A glutamate projecting from a helix face rich in valine, isoleucine and leucine marked the binding site on this MobF family relaxase from Enterobacterales. The starting design was a 68-residue minibinder with an N-terminal loop and three helices. All structures and outcomes described here came from computation, and none was checked by experiment.

Target sequence: MLSIAPIAGSGAGYYTAQDNYYFLGSMQSRWLGEGAKSLQLEGPVDAFLLDELIAGRLPNGVSLERMEGGINVHRSGYDLTLSAPKSVSVLIALYGESRLLEAHNQAVEVVSREIESLTGTRIMRDGVSQHVHTGKMVAAAFNHDTSRALDPPIHKHLLLLNMTEKEGHWSTLSSD

Starting binder: MSRPGLFSPAGRRRLIRRADRAYDLIRAIAKGDDDALEEFMRLSGNVDDDELRASFLAFRALFKALNN

A model of the two together, with the target as the first chain:
């Protein structure tokens, strides 16, 4: 099951805090997407860099921040939660099988590839706003270390950041 | 262009269907469906990953042995 919600207002701290259910026990994280690759974001997610991206500040010096009344109103992005169906979670829990757990991790890849294919921005052309696909998402994936206890439902979080790139120009994601 | 925007109603439905499909395929692989394995490998972008494919086949054999 997939759910989609705005990224929490507490920024990266919410997603990296040790008392948060995302970080009970060991947590694995990684950057995802062709947009992330072009920003040279790879491997484990650094909390400082994630906070910068949530604010709309890119590591290449580009800023997507919008200041209104002294407040940064850049929308951070979306938290996409992928929850294994009960039948799959039970199979993983009963057998403790790292190979089935890897299959669940690969379900994130299936969804992430679809998200990226739909990733786009709006451009203005001759006074008309139109959606264009970019194929370049910037995302951070968060997983528990699944070699341990299997009591709760298994969740994966994909934080889709509100940014994309086309022809060297960075912009926010289309809401349509 | 045939692809909807990511956050349009059609885009959201497409993402939900893809997630549900991924888990349907995982369950079918566990039950021995070879076509489901190849479709899952295609959707995850792992068509040439023989190590991952072998991992699914080993899991399937274990699952059959445990369920008699």
């Amino acid at each position: 099951m997939l759910s989609i919600a705005p990224i929490a207002g507490s920024g990266a701290g919410y997603y990296t805090a040790q008392d948060n259910y995302y970080f009970l026990g060991s947590m694995q994280s990684r950057w995802l997407g062709e947009g992330a690759k072009s920003l040279q974001l790879e491997g484990p997610v650094d909390a400082f860099l994630l906070d910068e991206l949530i604010a709309g500040r890119l590591p290449n010096g580009v800023s997507l921040e919008r200041m209104e009344g002294g407040i940064n109103v850049h929308r951070s992005g979306y938290d996409l939660t992928l929850s294994a169906p009960k039948s799959v979670s039970v199979l993983i829990a009963l057998y403790g099988e790292s190979r089935l757990l890897e299959a669940h991790n690969q379900a994130v890849e299936v969804v992430s590839r679809e998200i990226e294919s739909l990733t786009g921005t709006r451009i203005m052309r001759d006074g008309v706003s139109q959606h264009v696909h970019t194929g370049k998402m910037v995302a951070a994936a968060f997983n528990h270390d699944t070699s341990r206890a299997l009591d709760p439902p298994i969740h994966k979080h994909l934080l889709l950041l509100n940014m994309t790139e086309k022809e060297g120009h960075w912009s926010t994601l289309s809401s349509d | 262009m045939s692809r909807p925007g990511l956050f349009s109603p059609a885009g959201r439905r497409r993402l939900i269907r893809r997630a549900d499909r991924a888990y349907d395929l995982i369950r079918a692989i566990a039950k021995g469906d070879d076509d489901a394995l190849e479709e899952f490998m295609r959707l995850s972008g792992n068509v040439d990953d023989d190590e991952l494919r072998a991992s699914f086949l080993a899991f399937r054999a274990l699952f059959k042995a445990l369920n008699n």

That glutamate, target E114, formed salt bridges with binder R14 and R18. Nearby, the binder's N-terminal loop gathered around target L118, while its third helix reached target L91, Y95 and L100.

The first trial combined P4I, L6M and S44H in the binder. In the loop, P4 had rested on target L118 and L6 on I115 and L118, while S44 in helix 2 had only grazed the target. Together the substitutions were predicted to diminish binding sharply, and no reliable pose emerged. Losing the proline may have loosened the loop, but its effect could not be separated from the others.

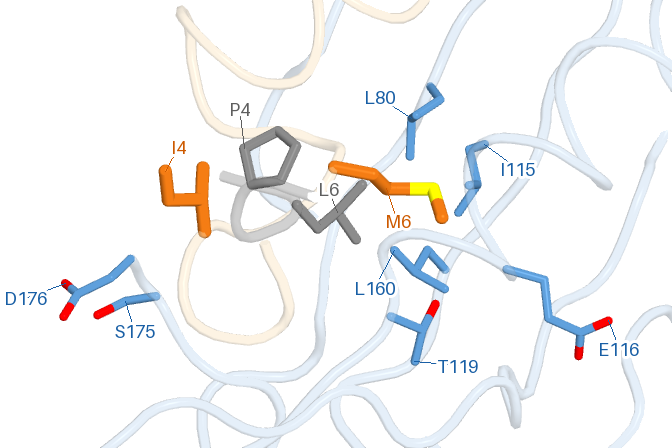
L6M and P4I, overlaid on the earlier pose near target I115, T119 and L160, with old side chains gray, new ones orange and target residues blue. Throughout, dashed lines are the polar contacts of just the one model drawn; a bond that most other predictions lack is treated as absent in the text.

Trial 2 made L6A alone, shortening the leucine that lay against target I115 and L118. This was predicted to be deleterious. Alanine kept L118 but no longer reached I115, and binder P4 lost its contact with L118. The longer side chain probably helped seat the whole loop.

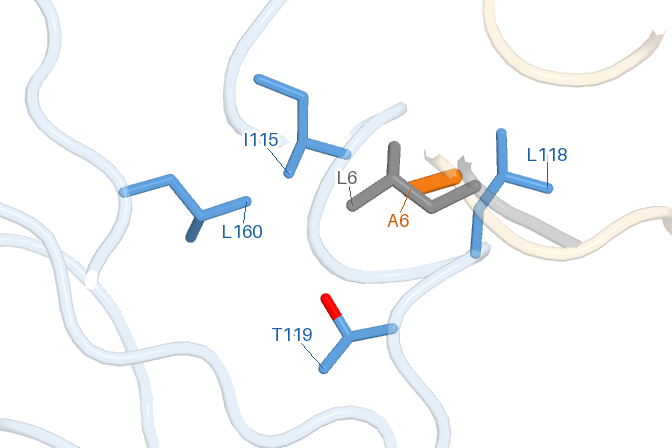
L6A beside target I115, L118, T119 and L160.

Trial 3 introduced S8F, G11N and Y23F. Binder S8 and G11 had made only glancing contacts, whereas Y23 in helix 1 had nestled against target L82 through P85 and A107, and hydrogen-bonded to H104. The set was predicted to be strongly deleterious, and the binder could not be placed with confidence. Removal of the hydrogen-bonding hydroxyl was one plausible cause, and added bulk near the start of helix 1 was another.

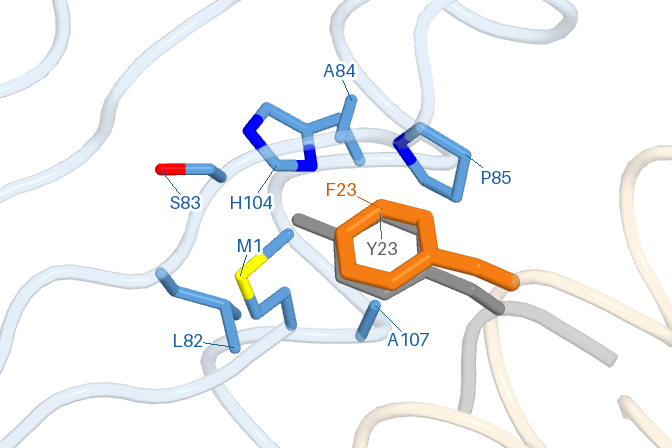
Y23F among target L82, P85, H104 and A107.

Trial 4 paired R14E with Y23L, replacing the same tyrosine and an arginine that had touched target E114 and L118. Predicted binding diminished greatly, with no dependable pose. A glutamate facing E114 would be expected to repel it, and leucine offered neither the tyrosine's ring nor its hydroxyl, so either could have been responsible.

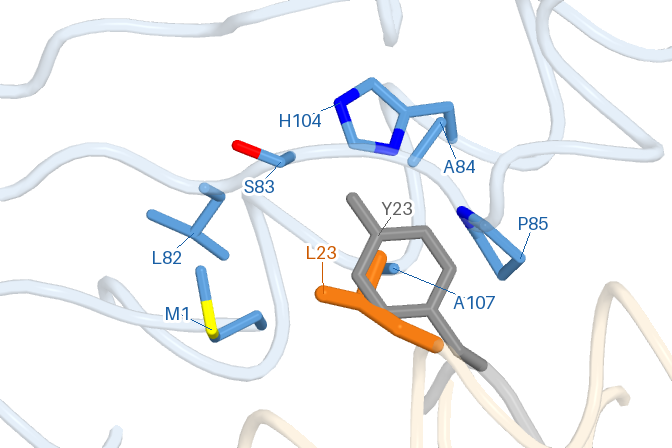
Y23L with target L82, A84, P85 and H104.

Trial 5 made G5K at a loop glycine that had brushed target H131 and D176. The substitution was predicted to boost binding, and the variant became the running best. The lysine lay against H131, while binder F7 exchanged target L173 for I4 and L80. The added packing apparently outweighed the cost of a positive charge near target R122.

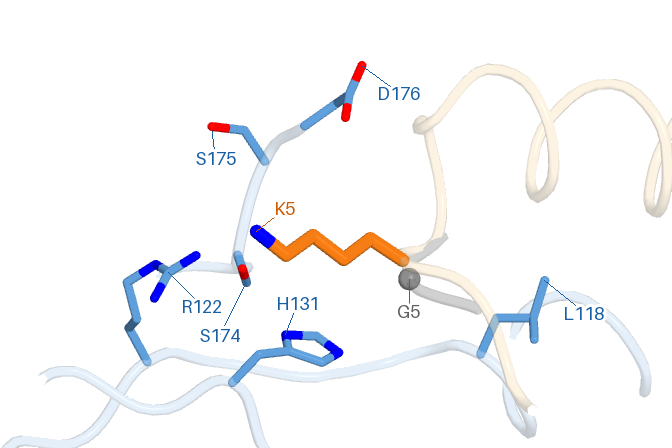
G5K near target R122, H131 and D176.

Trial 6 tested R27Q in helix 1, where the arginine had leaned on target V88. It was predicted to be neutral and was not retained. Glutamine only skimmed target S87 and V88; elsewhere, binder L62 gained target E97 and binder Y23 lost target L82. The arginine's packing seemed dispensable in this setting.

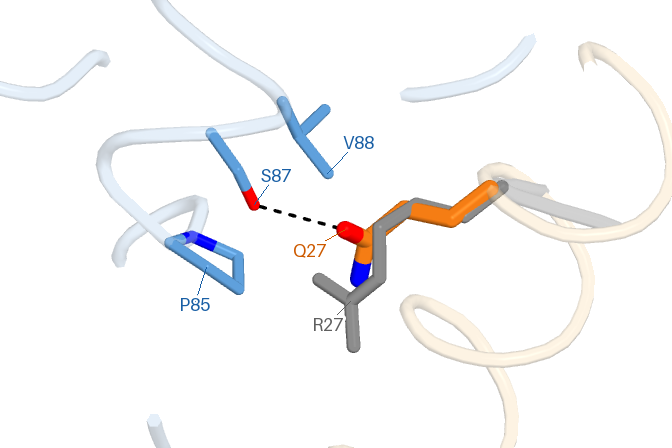
R27Q beside target P85, S87 and V88.

Trial 7 joined S8R in the loop with A58Q in helix 3, where the old residues had scarcely reached target D176 and R99, respectively. The pair was predicted to diminish binding severely and gave no trustworthy pose. Such faint original contacts did not explain so large a loss.

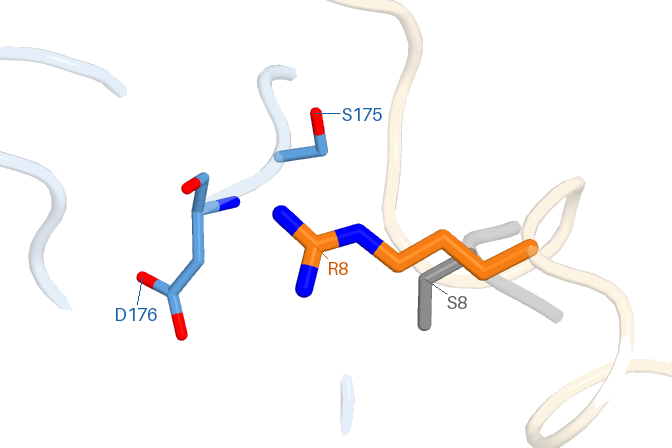
S8R next to target S175 and D176.

Trial 8 made L15R, I26R and L43S. In helix 1, L15 had contacted target E114, I115 and L118, and I26 had met A103. In helix 2, L43 had covered target V110, with its backbone hydrogen-bonded to R113. The combination was predicted to be highly deleterious, leaving the pose unresolved. Charged and polar groups probably suited these largely nonpolar patches poorly, since burying them means stripping away their water.

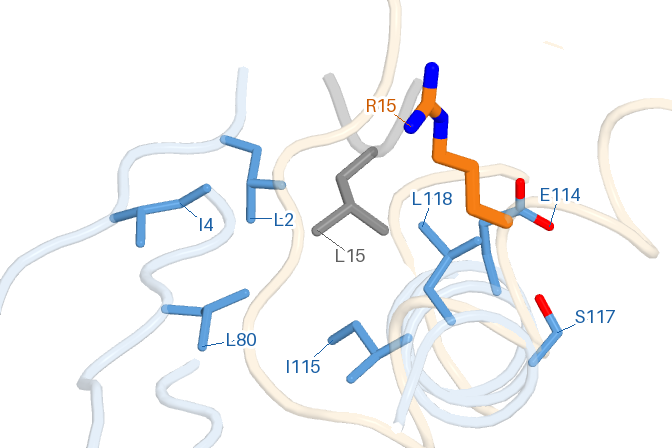
L15R, overlaid on the earlier pose among target L2, E114, I115 and L118.

Trial 9 combined R12F, R14I and A58L. Binder R12 and A58 had lightly touched target I4 and R99, respectively, and R14 had paired with E114. The changes were predicted to diminish binding markedly. F12 packed against target I4 and Y78, I14 stayed on E114 and L118 without the salt bridge, and L58 found no steady partner. The loop's contacts also shifted, with binder K5 gaining a salt bridge to target D176. The new interactions may have been poor compensation for the charge pair lost at E114.

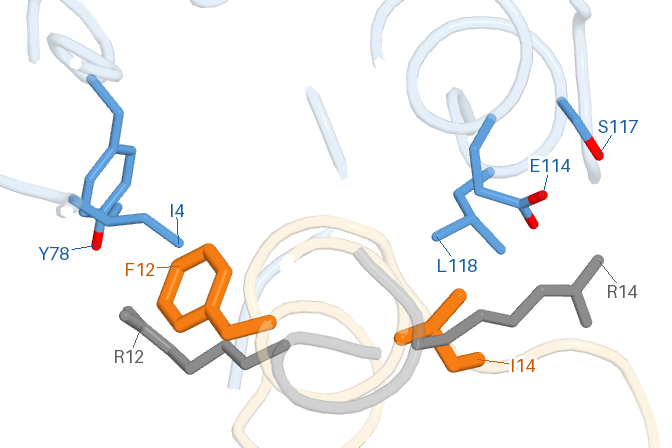
R14I and R12F with target I4, Y78, E114 and L118.

Trial 10 coupled R3Y with R14E. Binder R3 had hydrogen-bonded to the backbone of target S117 and touched L118 and H133, close to the bridge between R14 and target E114. The result was predicted to be strongly deleterious, with no credible pose. Every variant lacking R14 had thus fared badly, which suggested a need for its positive charge, although it was never changed alone.

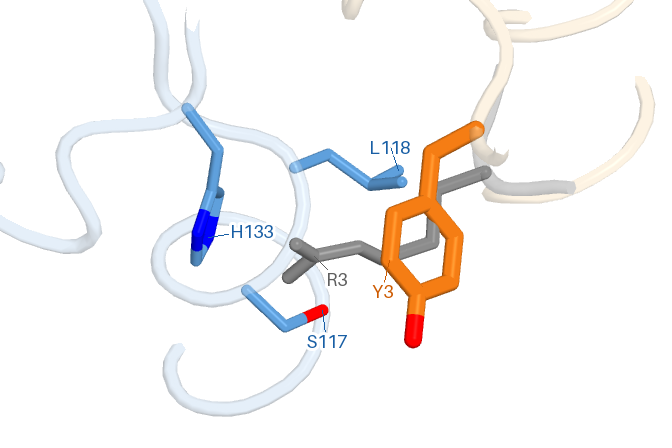
R3Y beside target S117, L118 and H133.

Trial 11 made L43M at the helix 2 leucine lying on target V110. This was predicted to diminish binding. Methionine still touched V110, but the backbone hydrogen bond to target R113 disappeared, as did the contact between binder F40 and V110. The branched leucine may have positioned the helix better than a flexible chain could.

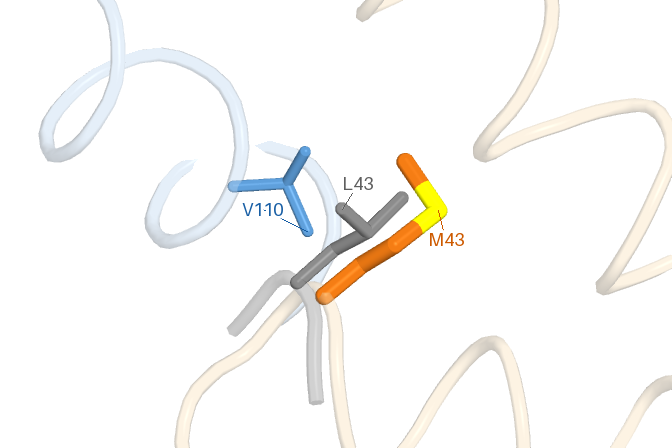
L43M against target V110.

Trial 12 brought together L15I and L62K. L15 had sat against target E114, I115 and L118, while L62 in helix 3 had barely reached R99. The pair was predicted to be beneficial and joined G5K in the running best. I15 kept I115 and L118 and traded E114 for target L2, and K62 settled against target Y95. The gain could have come from a better nonpolar fit at position 15, from lysine lying along an aromatic ring, or from both.

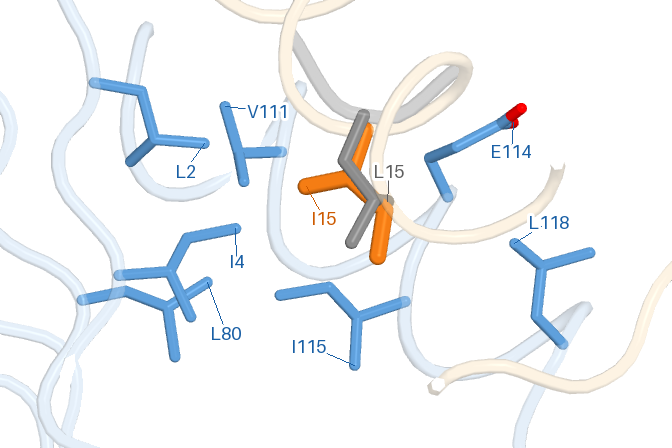
L15I among target L2, E114, I115 and L118.

Trial 13 tried A19L, enlarging a helix 1 alanine that had touched target L2. It was predicted to be deleterious. Leucine reached target L82 and V111 as well as L2, but binder R14 lost its packing against E114 and the loop's contacts rearranged. The extra bulk perhaps nudged the helix out of position.

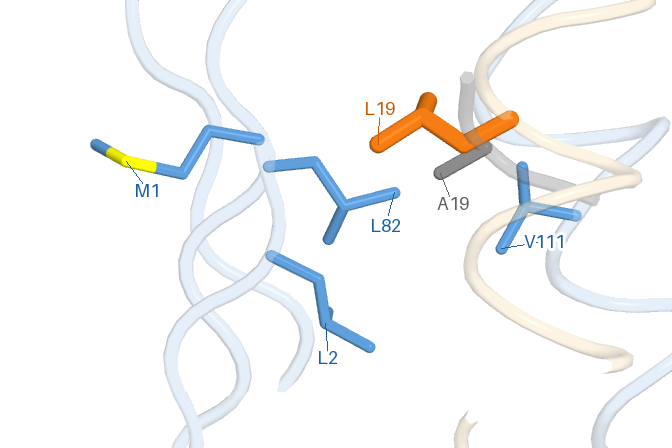
A19L with target M1, L2, L82 and V111.

Trial 14 altered each helix, through A22F, S44I and F59M. A22 had faced target A107 and V110, S44 had hovered near Q106, E109, V110 and R113, and F59 had touched Y95 and L100. The set was predicted to boost binding and was carried into the running best. F22 added target V111, I44 packed against Q106 and A107, and M59 added L91, which binder A30 now also touched. Broader nonpolar coverage was the likely reason, though no single substitution could be credited.

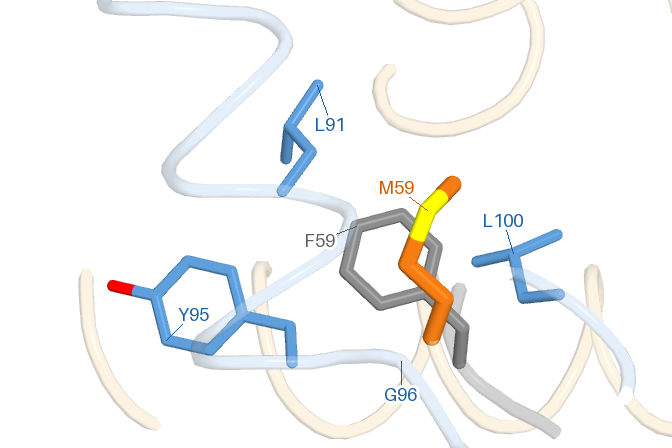
F59M near target L91, Y95 and L100, with the old binder overlaid on the new pose.

Trial 15 made N46G in the loop after helix 2, where the asparagine had hydrogen-bonded to target Q106. The substitution was predicted to diminish binding. Glycine made no lasting contact, although binder Y23 regained its hydrogen bond to target H104. The missing bond to Q106, or a more flexible loop, probably outweighed that gain.

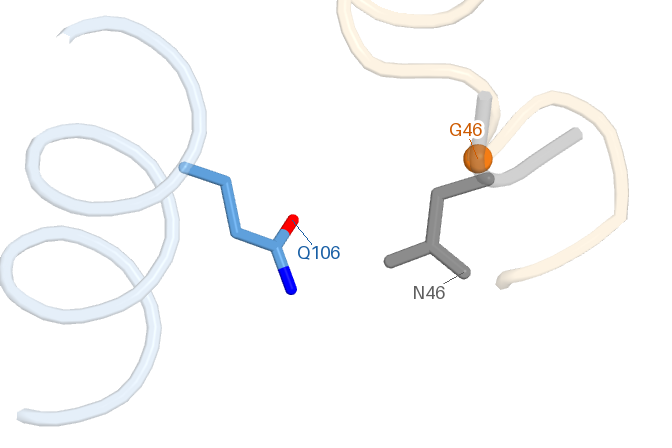
N46G beside target Q106.

The best design overall came from trial 14 and carried G5K, L15I, A22F, S44I, F59M and L62K. Together these were predicted to boost binding greatly over the start, and the interface was modelled with confidence.

Final binder: MSRPKLFSPAGRRRIIRRADRFYDLIRAIAKGDDDALEEFMRLIGNVDDDELRASFLAMRAKFKALNN

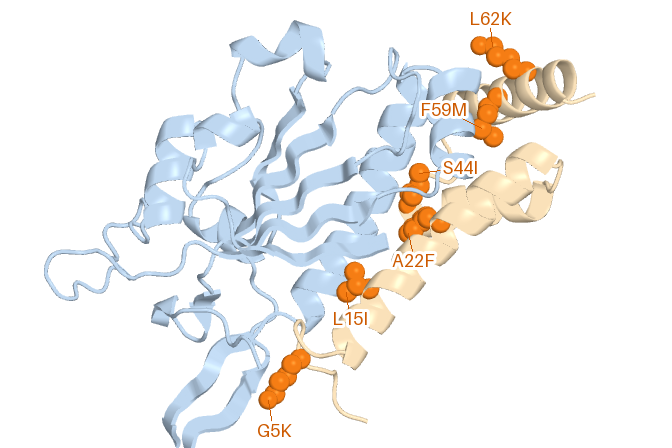
The final complex, with the target pale blue, the binder pale orange and side chains that differ from the start shown as orange spheres.

For this target, the predictions favored an extended nonpolar interface edged with polar links. Around target I115 and L118, the binder did best with leucine at position 6 and a branched aliphatic residue at 15, accompanied by lysine at 5 against target H131 and arginine at 14 opposite target E114. Along target Q106 to V111, the preferred arrangement was phenylalanine at 22, isoleucine at 44 and a hydrogen-bonding asparagine at 46, with leucine kept at 43. Binder Y23 lay by target P85, and binder M59 and K62 met target Y95. Single substitutions supported the choices at 5, 6, 43 and 46; the rest were inferred from combined changes.

The predictions disfavored shortening L6, enlarging A19 to leucine, and placing methionine at 43 or glycine at 46. They also disfavored combinations that removed R14 or Y23, put a large residue at 8, or brought charge to 15 and 26. Added bulk appeared to help only where the binder could accept it without disturbing its main contacts.